The target is a CheW-like domain-containing protein from Wolinella succinogenes.

Target sequence: MKSLHGELSDSKRYLFFFLEGERFGMDISFVQEIVRFQNCIPLPKAPDYFLGMMNLRGKNIPILHLAKRLGFSHEALHDHPVVILAKLQGKEAGLLVDRVDEVGGVGEEILSQGTIHSLCETFTQGIAKDQHLQKAVILLKTEALLEDLALDTKQTTSPL

Starting nanobody, numbered sequentially along the chain: QVQLVESGGGLVQPRGSLRLSCAASGFTNRIILMSWYRQAPGKEREMVSTILPVNDTTNYSDSVKGRFTISRDNAKNTVYLHMNSLKPEDTAVYYCNAILGRREPWGQGTQVTVSS

Computed backbone of the complex, before any changes:
């Protein structure tokens, strides 16, 4: 490839973000939109990692507290949290994260399993290096996360 | 259906200043990242600066840090590159770029020439 156009076209791009001081990455092709977190309508008796439903331009989107879902400590929201609206095959959810950081590539090498032993293996792939900074990034299994959340919202929605 | 239009390039003296503009059309809230790139003759295109619209977080290449500033006018979907303390090595075609999921539209470029 002799230009950045070709490199960007041929390379997977990742959205980098932070959860509790750790840097994560997700394939940007799942990302529909990134918005500032507003209030959402909590659902009674839902798991604590499910914050509730956010209305975005007339559509109700389930909001997942991603750090809690991955097994981090349960703490108050950080200043100015961000929602990453992710979508796959009609399944969509807002992923609440501490902040978004950068868009970029990762190396081809997936290092061994992550150094964070409490993380849910179902939703994380492993560790790669950020091509720009050569720093470790925990890669998210976005497909698995979206499939699991769709099942959870069905279970928490009361039939009437 | 997505277009980026650069403007503001031209000929400038060393240590001079210039402001580039990139107007986005056909976009709504789906732009994830806006960027400026440049390509000098015989060189690879390189990143100059980026901005995340959600929170206006910026990044700069080491070669322009402290001299260039990226900014955004949200109402007009326009991104600016304020270039100060220009050097002959800043001579290049400057490109605007956006990322929308898997799509990555580019502008046609605007020439910046810093006379020696």
């Amino acid at each position: 490839m002799k230009s950045l156009h070709g490199e960007l076209s041929d390379s997977k791009r990742y959205l980098f973000f932070f959860l509790e001081g750790e840097r994560f990455g997700m394939d940007i092709s799942f990302v529909q939109e990134i918005v500032r977190f507003q209030n959402c309508i909590p659902l009674p008796k839902a798991p604590d990692y499910f914050l509730g439903m956010m209305n975005l331009r007339g559509k109700n989107i389930p909001i997942l507290h991603l750090a809690k879902r991955l097994g981090f400590s349960h703490e108050a929201l950080h200043d100015h949290p961000v929602v990453i609206l992710a979508k796959l095959q009609g399944k969509e959810a807002g992923l609440l994260v501490d902040r978004v950081d950068e868009v970029g590539g990762v190396g081809e090498e997936i290092l061994s399993q992550g150094t964070i032993h409490s993380l849910c293996e179902t939703f994380t792939q492993g560790i790669a290096k950020d091509q720009h900074l050569q720093k470790a990034v925990i890669l998210l299994k976005t497909e698995a996360l979206l499939e699991d959340l769709a099942l959870d919202t069905k279970q928490t929605t009361s039939p009437l | 259906q997505v277009q980026l239009v650069e403007s503001g390039g031209g000929l400038v003296q060393p240590r001079g200043s210039l402001r580039l503009s990139c107007a986005a059309s056909g976009f709504t809230n789906r732009i994830i990242l806006m960027s400026w790139y440049r390509q000098a003759p015989g060189k690879e295109r390189e990143m100059v600066s980026t901005i995340l619209p959600v929170n206006d977080t910026t990044n700069y290449s080491d070669s322009v840090k402290g001299r260039f500033t990226i900014s955004r006018d949200n109402a007009k979907n326009t991104v600016y590159l304020h270039m100060n303390s220009l050097k002959p090595e800043d001579t290049a075609v400057y490109y605007c770029n956006a990322i929308l999921g898997r799509r990555e539209p580019w502008g046609q470029g605007t020439q910046v020439t810093v006379s020696s």

Every structure and effect described here is predicted, and none comes from a measurement.

## Mutant 1

What does R102M do in the binder's CDR3? It is predicted to weaken binding. Arg102 rests against target Ser29, whereas methionine finds no stable partner. Binder Ile32 and Trp106 also lose contact with target Ile28 and His5, respectively. The starting design remains the template, the best design so far.

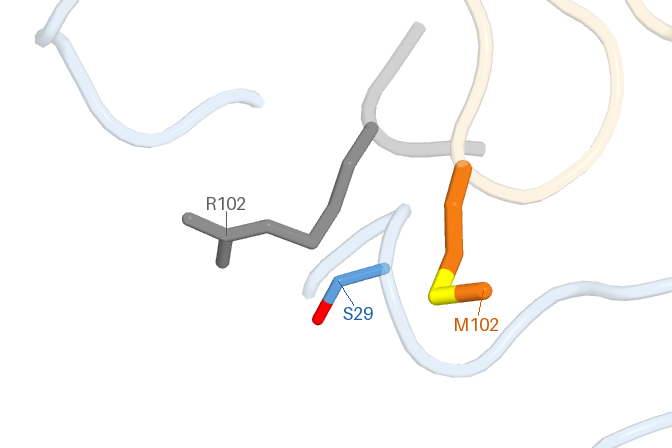
R102M near target Ser29, with the old side chain gray, the new one orange and the target blue. Throughout, dashed lines are the polar contacts of just the one model drawn; the discussion ignores those that don't recur across predictions.

## Mutant 2

How does T28I/T57K fare? The pair is predicted to strengthen binding and becomes the template. In CDR1, neither residue at position 28 holds a target contact. In CDR2, Thr57 only grazes target Asp101, while lysine lies against it, forms a salt bridge and hydrogen-bonds to its backbone. Binder Trp106 loses target His5. The new contacts may help, but neither change is tested alone.

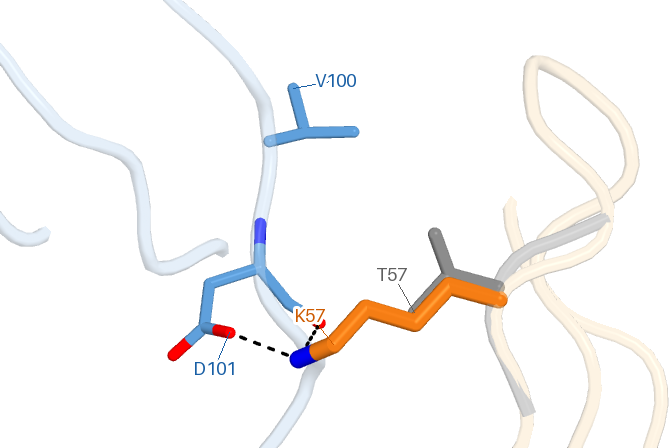
T57K beside target Val100 and Asp101.

## Mutant 3

What follows from K57N at the same CDR2 position? Predicted binding stays about level, and the template keeps Lys57. Asparagine gives up the packing and salt bridge with target Asp101 but still hydrogen-bonds to its backbone, suggesting that the positive charge is dispensable.

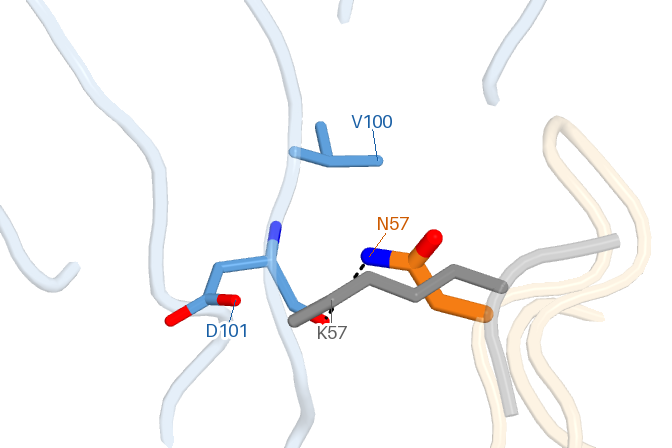
K57N beside target Val100 and Asp101.

## Mutant 4

Does N29D in CDR1 make a difference? It leaves predicted binding much the same and is not kept. Asn29 brushes target Glu33 and Arg57, while aspartate has no lasting contact. Gains and losses elsewhere may cancel: binder Ile32 trades target Ile28 and Glu33 for Gln32, binder Asn59 gains packing against target Glu102, and binder Ile99 leaves target Arg13.

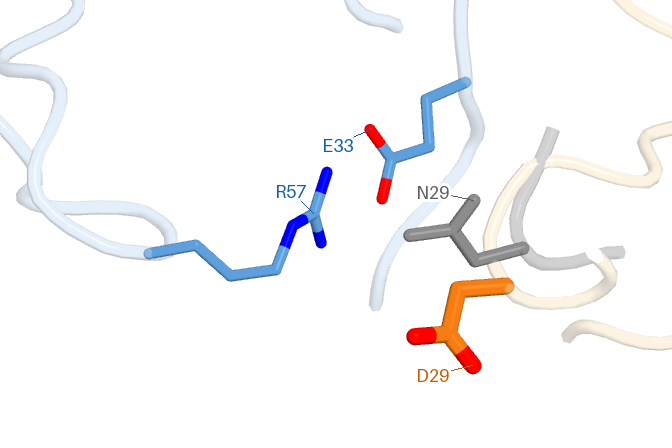
N29D near target Glu33 and Arg57.

## Mutant 5

What happens when I32L swaps isomers in CDR1? Binding is predicted to weaken sharply, so Ile32 stays. Both side chains sit against target Ile28, Val31, Glu33 and Ile34, so the contacts do not explain the loss. This largely hydrophobic patch may be sensitive to where the side chain branches.

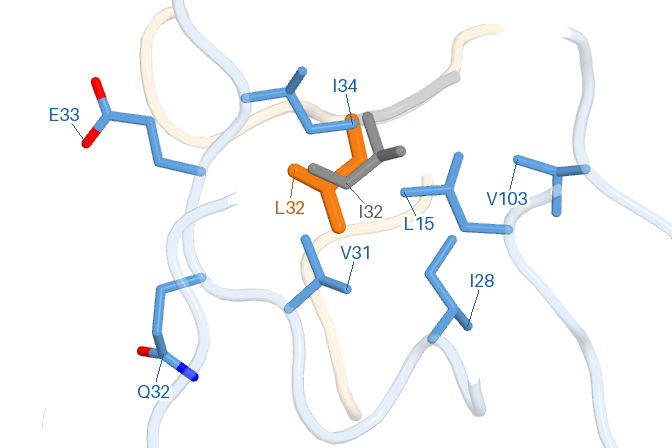
I32L among target Ile28, Val31, Glu33 and Ile34.

## Mutant 6

How does CDR3 respond to G101E/R102L? This mutant is predicted to weaken binding greatly and is dropped. In the template, Gly101 skims target Ile28, Val31 and Ser29, the last of which also meets binder Arg102. The mutant cannot be placed reliably on the target. Crowding by glutamate and loss of the arginine are both possible causes.

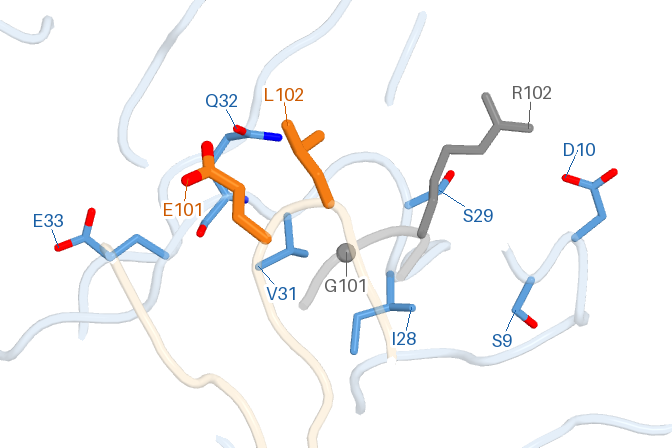
G101E/R102L laid onto the template's pose, near target Ile28, Ser29 and Val31.

## Mutant 7

What about R102K in CDR3? Little changes in predicted binding, and the template retains Arg102. Lysine preserves the contact with target Ser29, and its backbone hydrogen-bonds to that of target Ser9. Since methionine does worse, a long, positively charged side chain seems to suit this position.

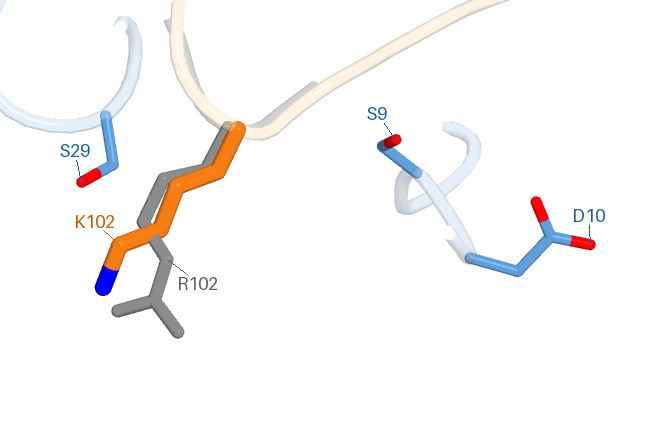
R102K with target Ser9, Asp10 and Ser29.

## Mutant 8

What is the effect of V54T in CDR2? A large weakening of binding is predicted, so the change is discarded. Val54 nestles against target Ile34 and Val35 and makes a backbone hydrogen bond to Arg36. Threonine keeps only the Ile34 contact. It resembles valine in shape, so its hydroxyl is probably a poor match for this nonpolar surface.

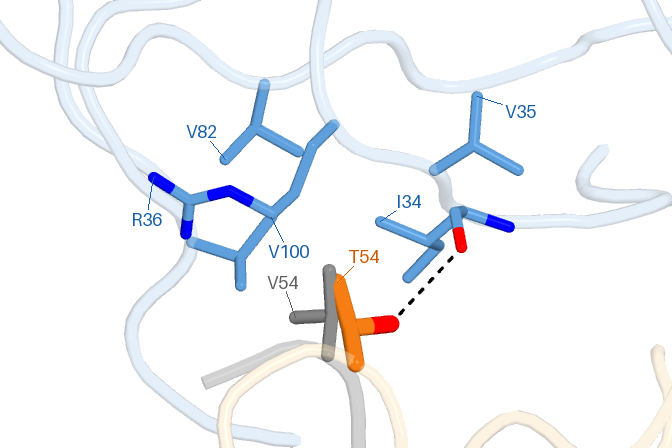
V54T facing target Ile34, Val35 and Arg36.

## Mutant 9

Where does I32T/N59D, spanning CDR1 and CDR2, lead? It is predicted to weaken binding severely, and the template stands. Binder Ile32 normally covers the patch around target Val31 and Ile34, and binder Asn59 hydrogen-bonds to target Glu102. No dependable complex emerges for the mutant. Threonine may be too polar, or aspartate may repel Glu102, but their effects cannot be separated.

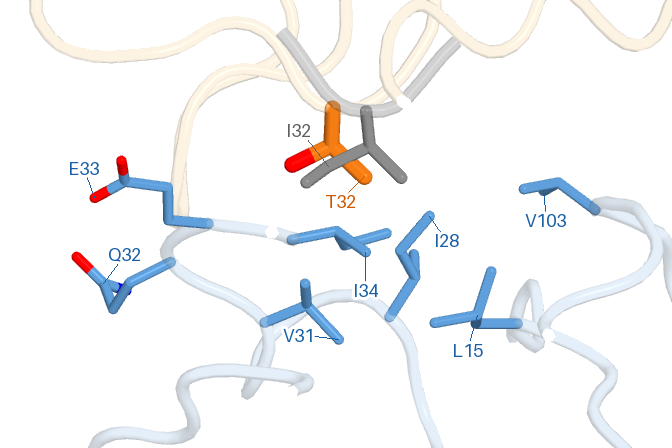
I32T among target Ile28, Val31, Glu33 and Ile34.

## Mutant 10

What does L52K bring to CDR2? Predicted binding is far weaker, so Leu52 stays. Leucine lightly touches the target strand from Val100 to Val103, and with lysine the binding geometry becomes uncertain. Although that strand carries acidic residues, lysine may have to bury its charge without reaching them.

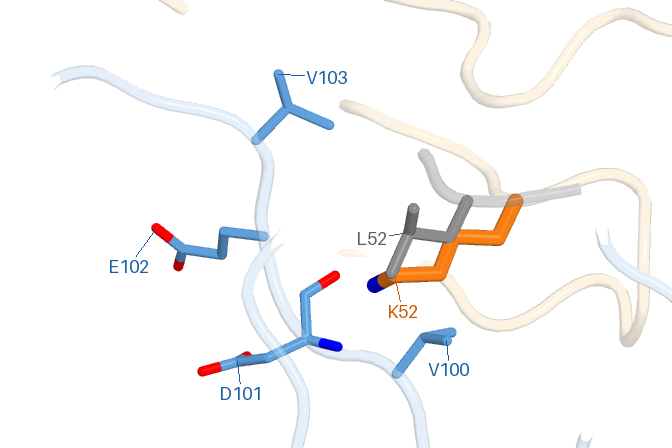
L52K beside target Val100, Asp101, Glu102 and Val103.

## Mutant 11

How does R103S in CDR3 compare? It is predicted to strengthen binding and joins the template. Arg103 only grazes target Glu7, and serine grazes Glu7 and Leu8. Next door, binder Arg102 gains a hydrogen bond to the backbone of target Ser29, while binder Ile32 loses target Glu33. The smaller residue may help indirectly by letting the loop settle.

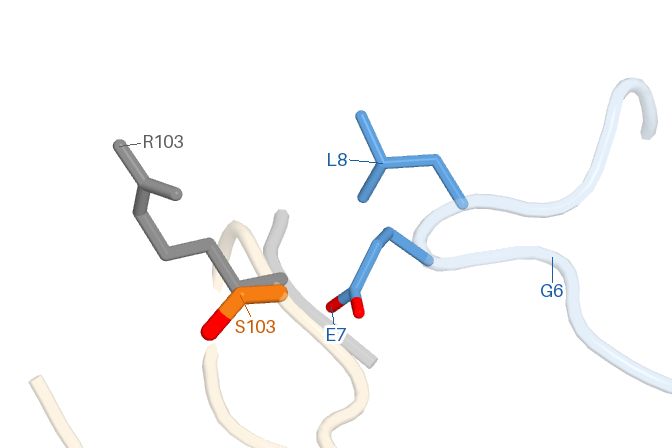
R103S near target Gly6, Glu7 and Leu8.

## Mutant 12

What comes of L33I/N55E? Together these changes are predicted to weaken binding greatly, and neither is kept. CDR1 position 33 still meets target Val103. In CDR2, Glu55 retains asparagine's hydrogen bond to the backbone of target Val100, adding packing there and a salt bridge to target Arg36. However, the binder shifts: its Glu44 approaches the like-charged target Glu7, and its Arg102 loses the hydrogen bond to target Ser29. These costs may outweigh the local gains.

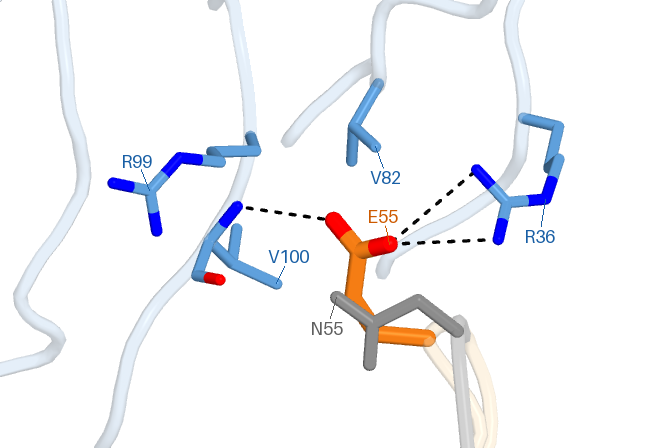
N55E with target Arg36 and Val100.

## Mutant 13

How does R102N play out in CDR3? Binding is predicted to weaken, so Arg102 remains. Arginine both lies against target Ser29 and bonds to its backbone, while asparagine, probably too short, holds no contact. Binder Val54 also parts from target Val82.

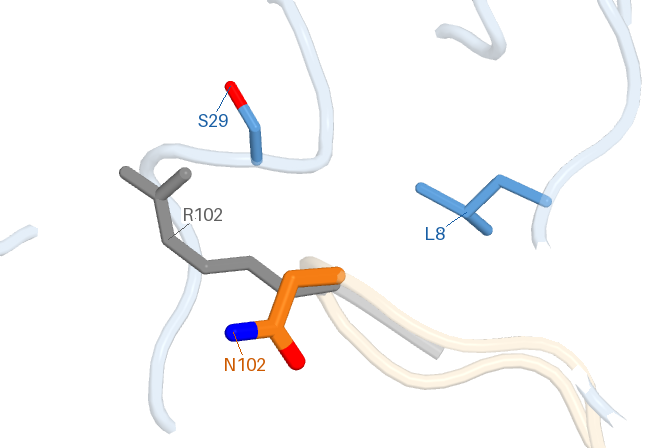
R102N near target Leu8 and Ser29.

## Mutant 14

Does P105L at the end of CDR3 matter? It is predicted to weaken binding and is set aside. Neither residue has a stable target contact, yet the binder moves, losing the packing of its Val54 against target Val82 and the hydrogen bond from its Arg102 to target Ser29. Proline's rigid ring may keep the loop in shape.

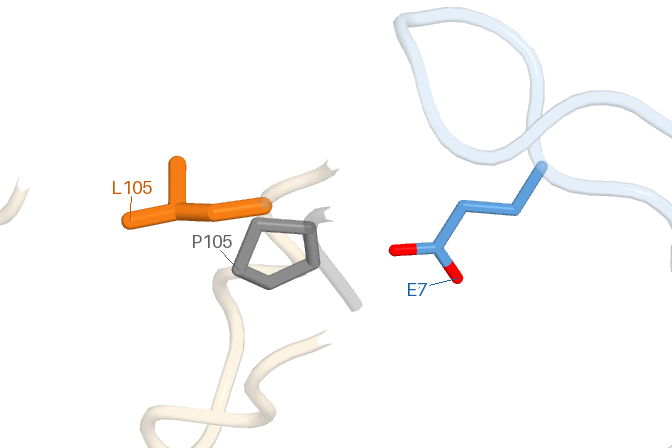
P105L with target Glu7.

## Mutant 15

What if E104D shortens an acidic side chain in CDR3? The prediction is weaker binding, and Glu104 stays. Both residues form a salt bridge with target Arg13, but binder Asn55 loses its hydrogen bond to the backbone of target Val100. Holding the bridge with a shorter reach may strain the fit elsewhere.

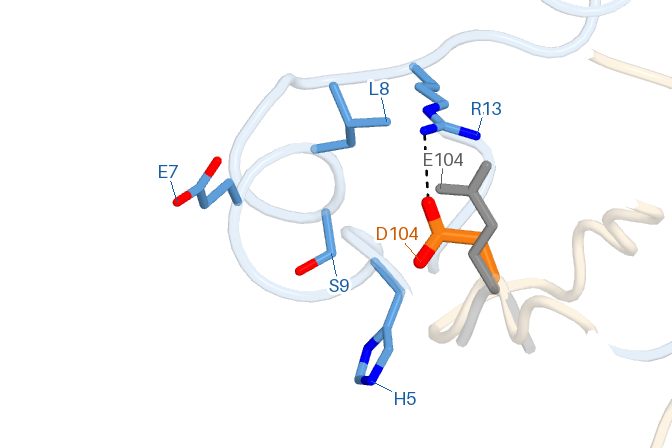
E104D near target Arg13.

## Mutant 16

What results from N55F/G101R? Binding is predicted to weaken drastically, leaving the template unchanged. Asn55 in CDR2 bonds to the backbone of target Val100, and Gly101 in CDR3 lies close to target Ile28, Ser29 and Val31. The mutant has no trustworthy placement. Either bulky replacement could be responsible, though both mutants that replace Gly101 fare badly.

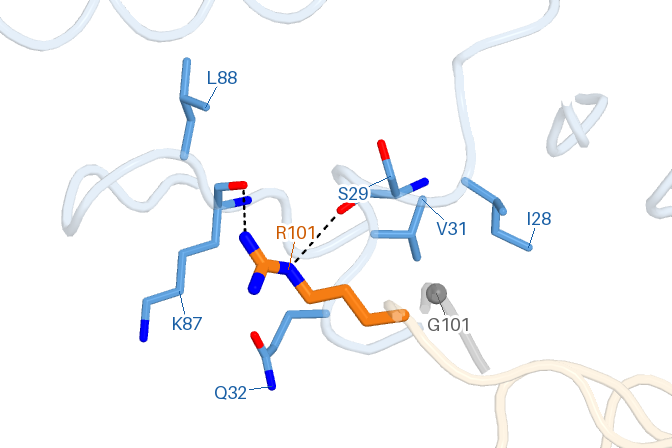
G101R near target Ile28, Ser29 and Val31.

## Mutant 17

How does CDR1 take L33P? This change is predicted to weaken binding greatly and is not carried forward. Leu33 presses against target Val103, whereas the proline mutant finds no convincing position on the target. Proline may both sacrifice that hydrophobic contact and distort the backbone.

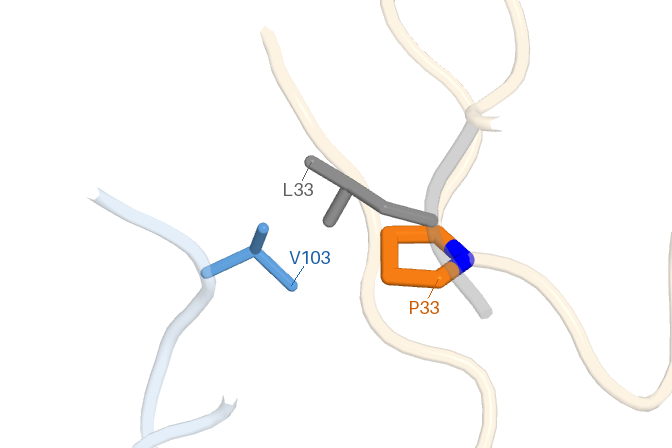
L33P laid onto the template's pose, beside target Val103.

## Mutant 18

What does V54I do in CDR2? It is predicted to strengthen binding and enters the template. Isoleucine keeps valine's contacts with target Ile34, Val35 and Val82 and the backbone hydrogen bond to Arg36. It also reaches target Val100, which binder Leu52 gives up. Given the loss with threonine, this site appears to reward fuller nonpolar packing.

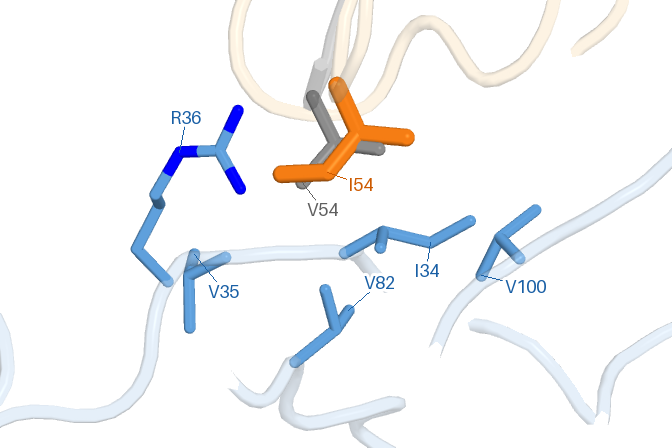
V54I among target Ile34, Val35, Arg36, Val82 and Val100.

## What the target wants

The best design carries T28I/V54I/T57K/R103S and is predicted to bind far more strongly than the starting nanobody.

Final sequence: QVQLVESGGGLVQPRGSLRLSCAASGFINRIILMSWYRQAPGKEREMVSTILPINDKTNYSDSVKGRFTISRDNAKNTVYLHMNSLKPEDTAVYYCNAILGRSEPWGQGTQVTVSS

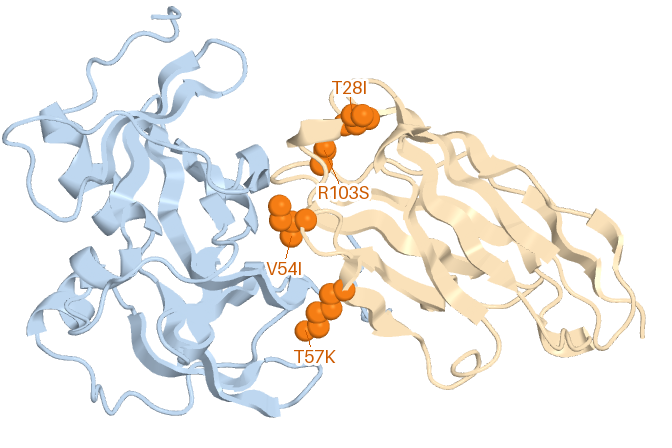
The final complex, with the target pale blue, the binder pale orange and the changed side chains as orange spheres.

The predictions favor closely fitted hydrophobic side chains in CDR1 and CDR2. The binder's Ile32 covers target Ile28, Val31 and Ile34, its Leu33 meets target Val103, and its Ile54 fits against target Ile34, Val35, Val82 and Val100.

Around these, they favor hydrogen bonds to the target's backbone, from binder Asn55 to Val100 and from lysine or asparagine at binder position 57 to Asp101. In CDR3, they prefer arginine or lysine at 102 against target Ser29, serine over arginine at 103, and glutamate over aspartate at 104 for the salt bridge to target Arg13.

They argue against leucine at binder position 32, proline at 33, lysine at 52, threonine at 54, and methionine or asparagine at 102. Pro105 seems best left alone, as does Gly101, although the evidence for glycine comes only from paired changes.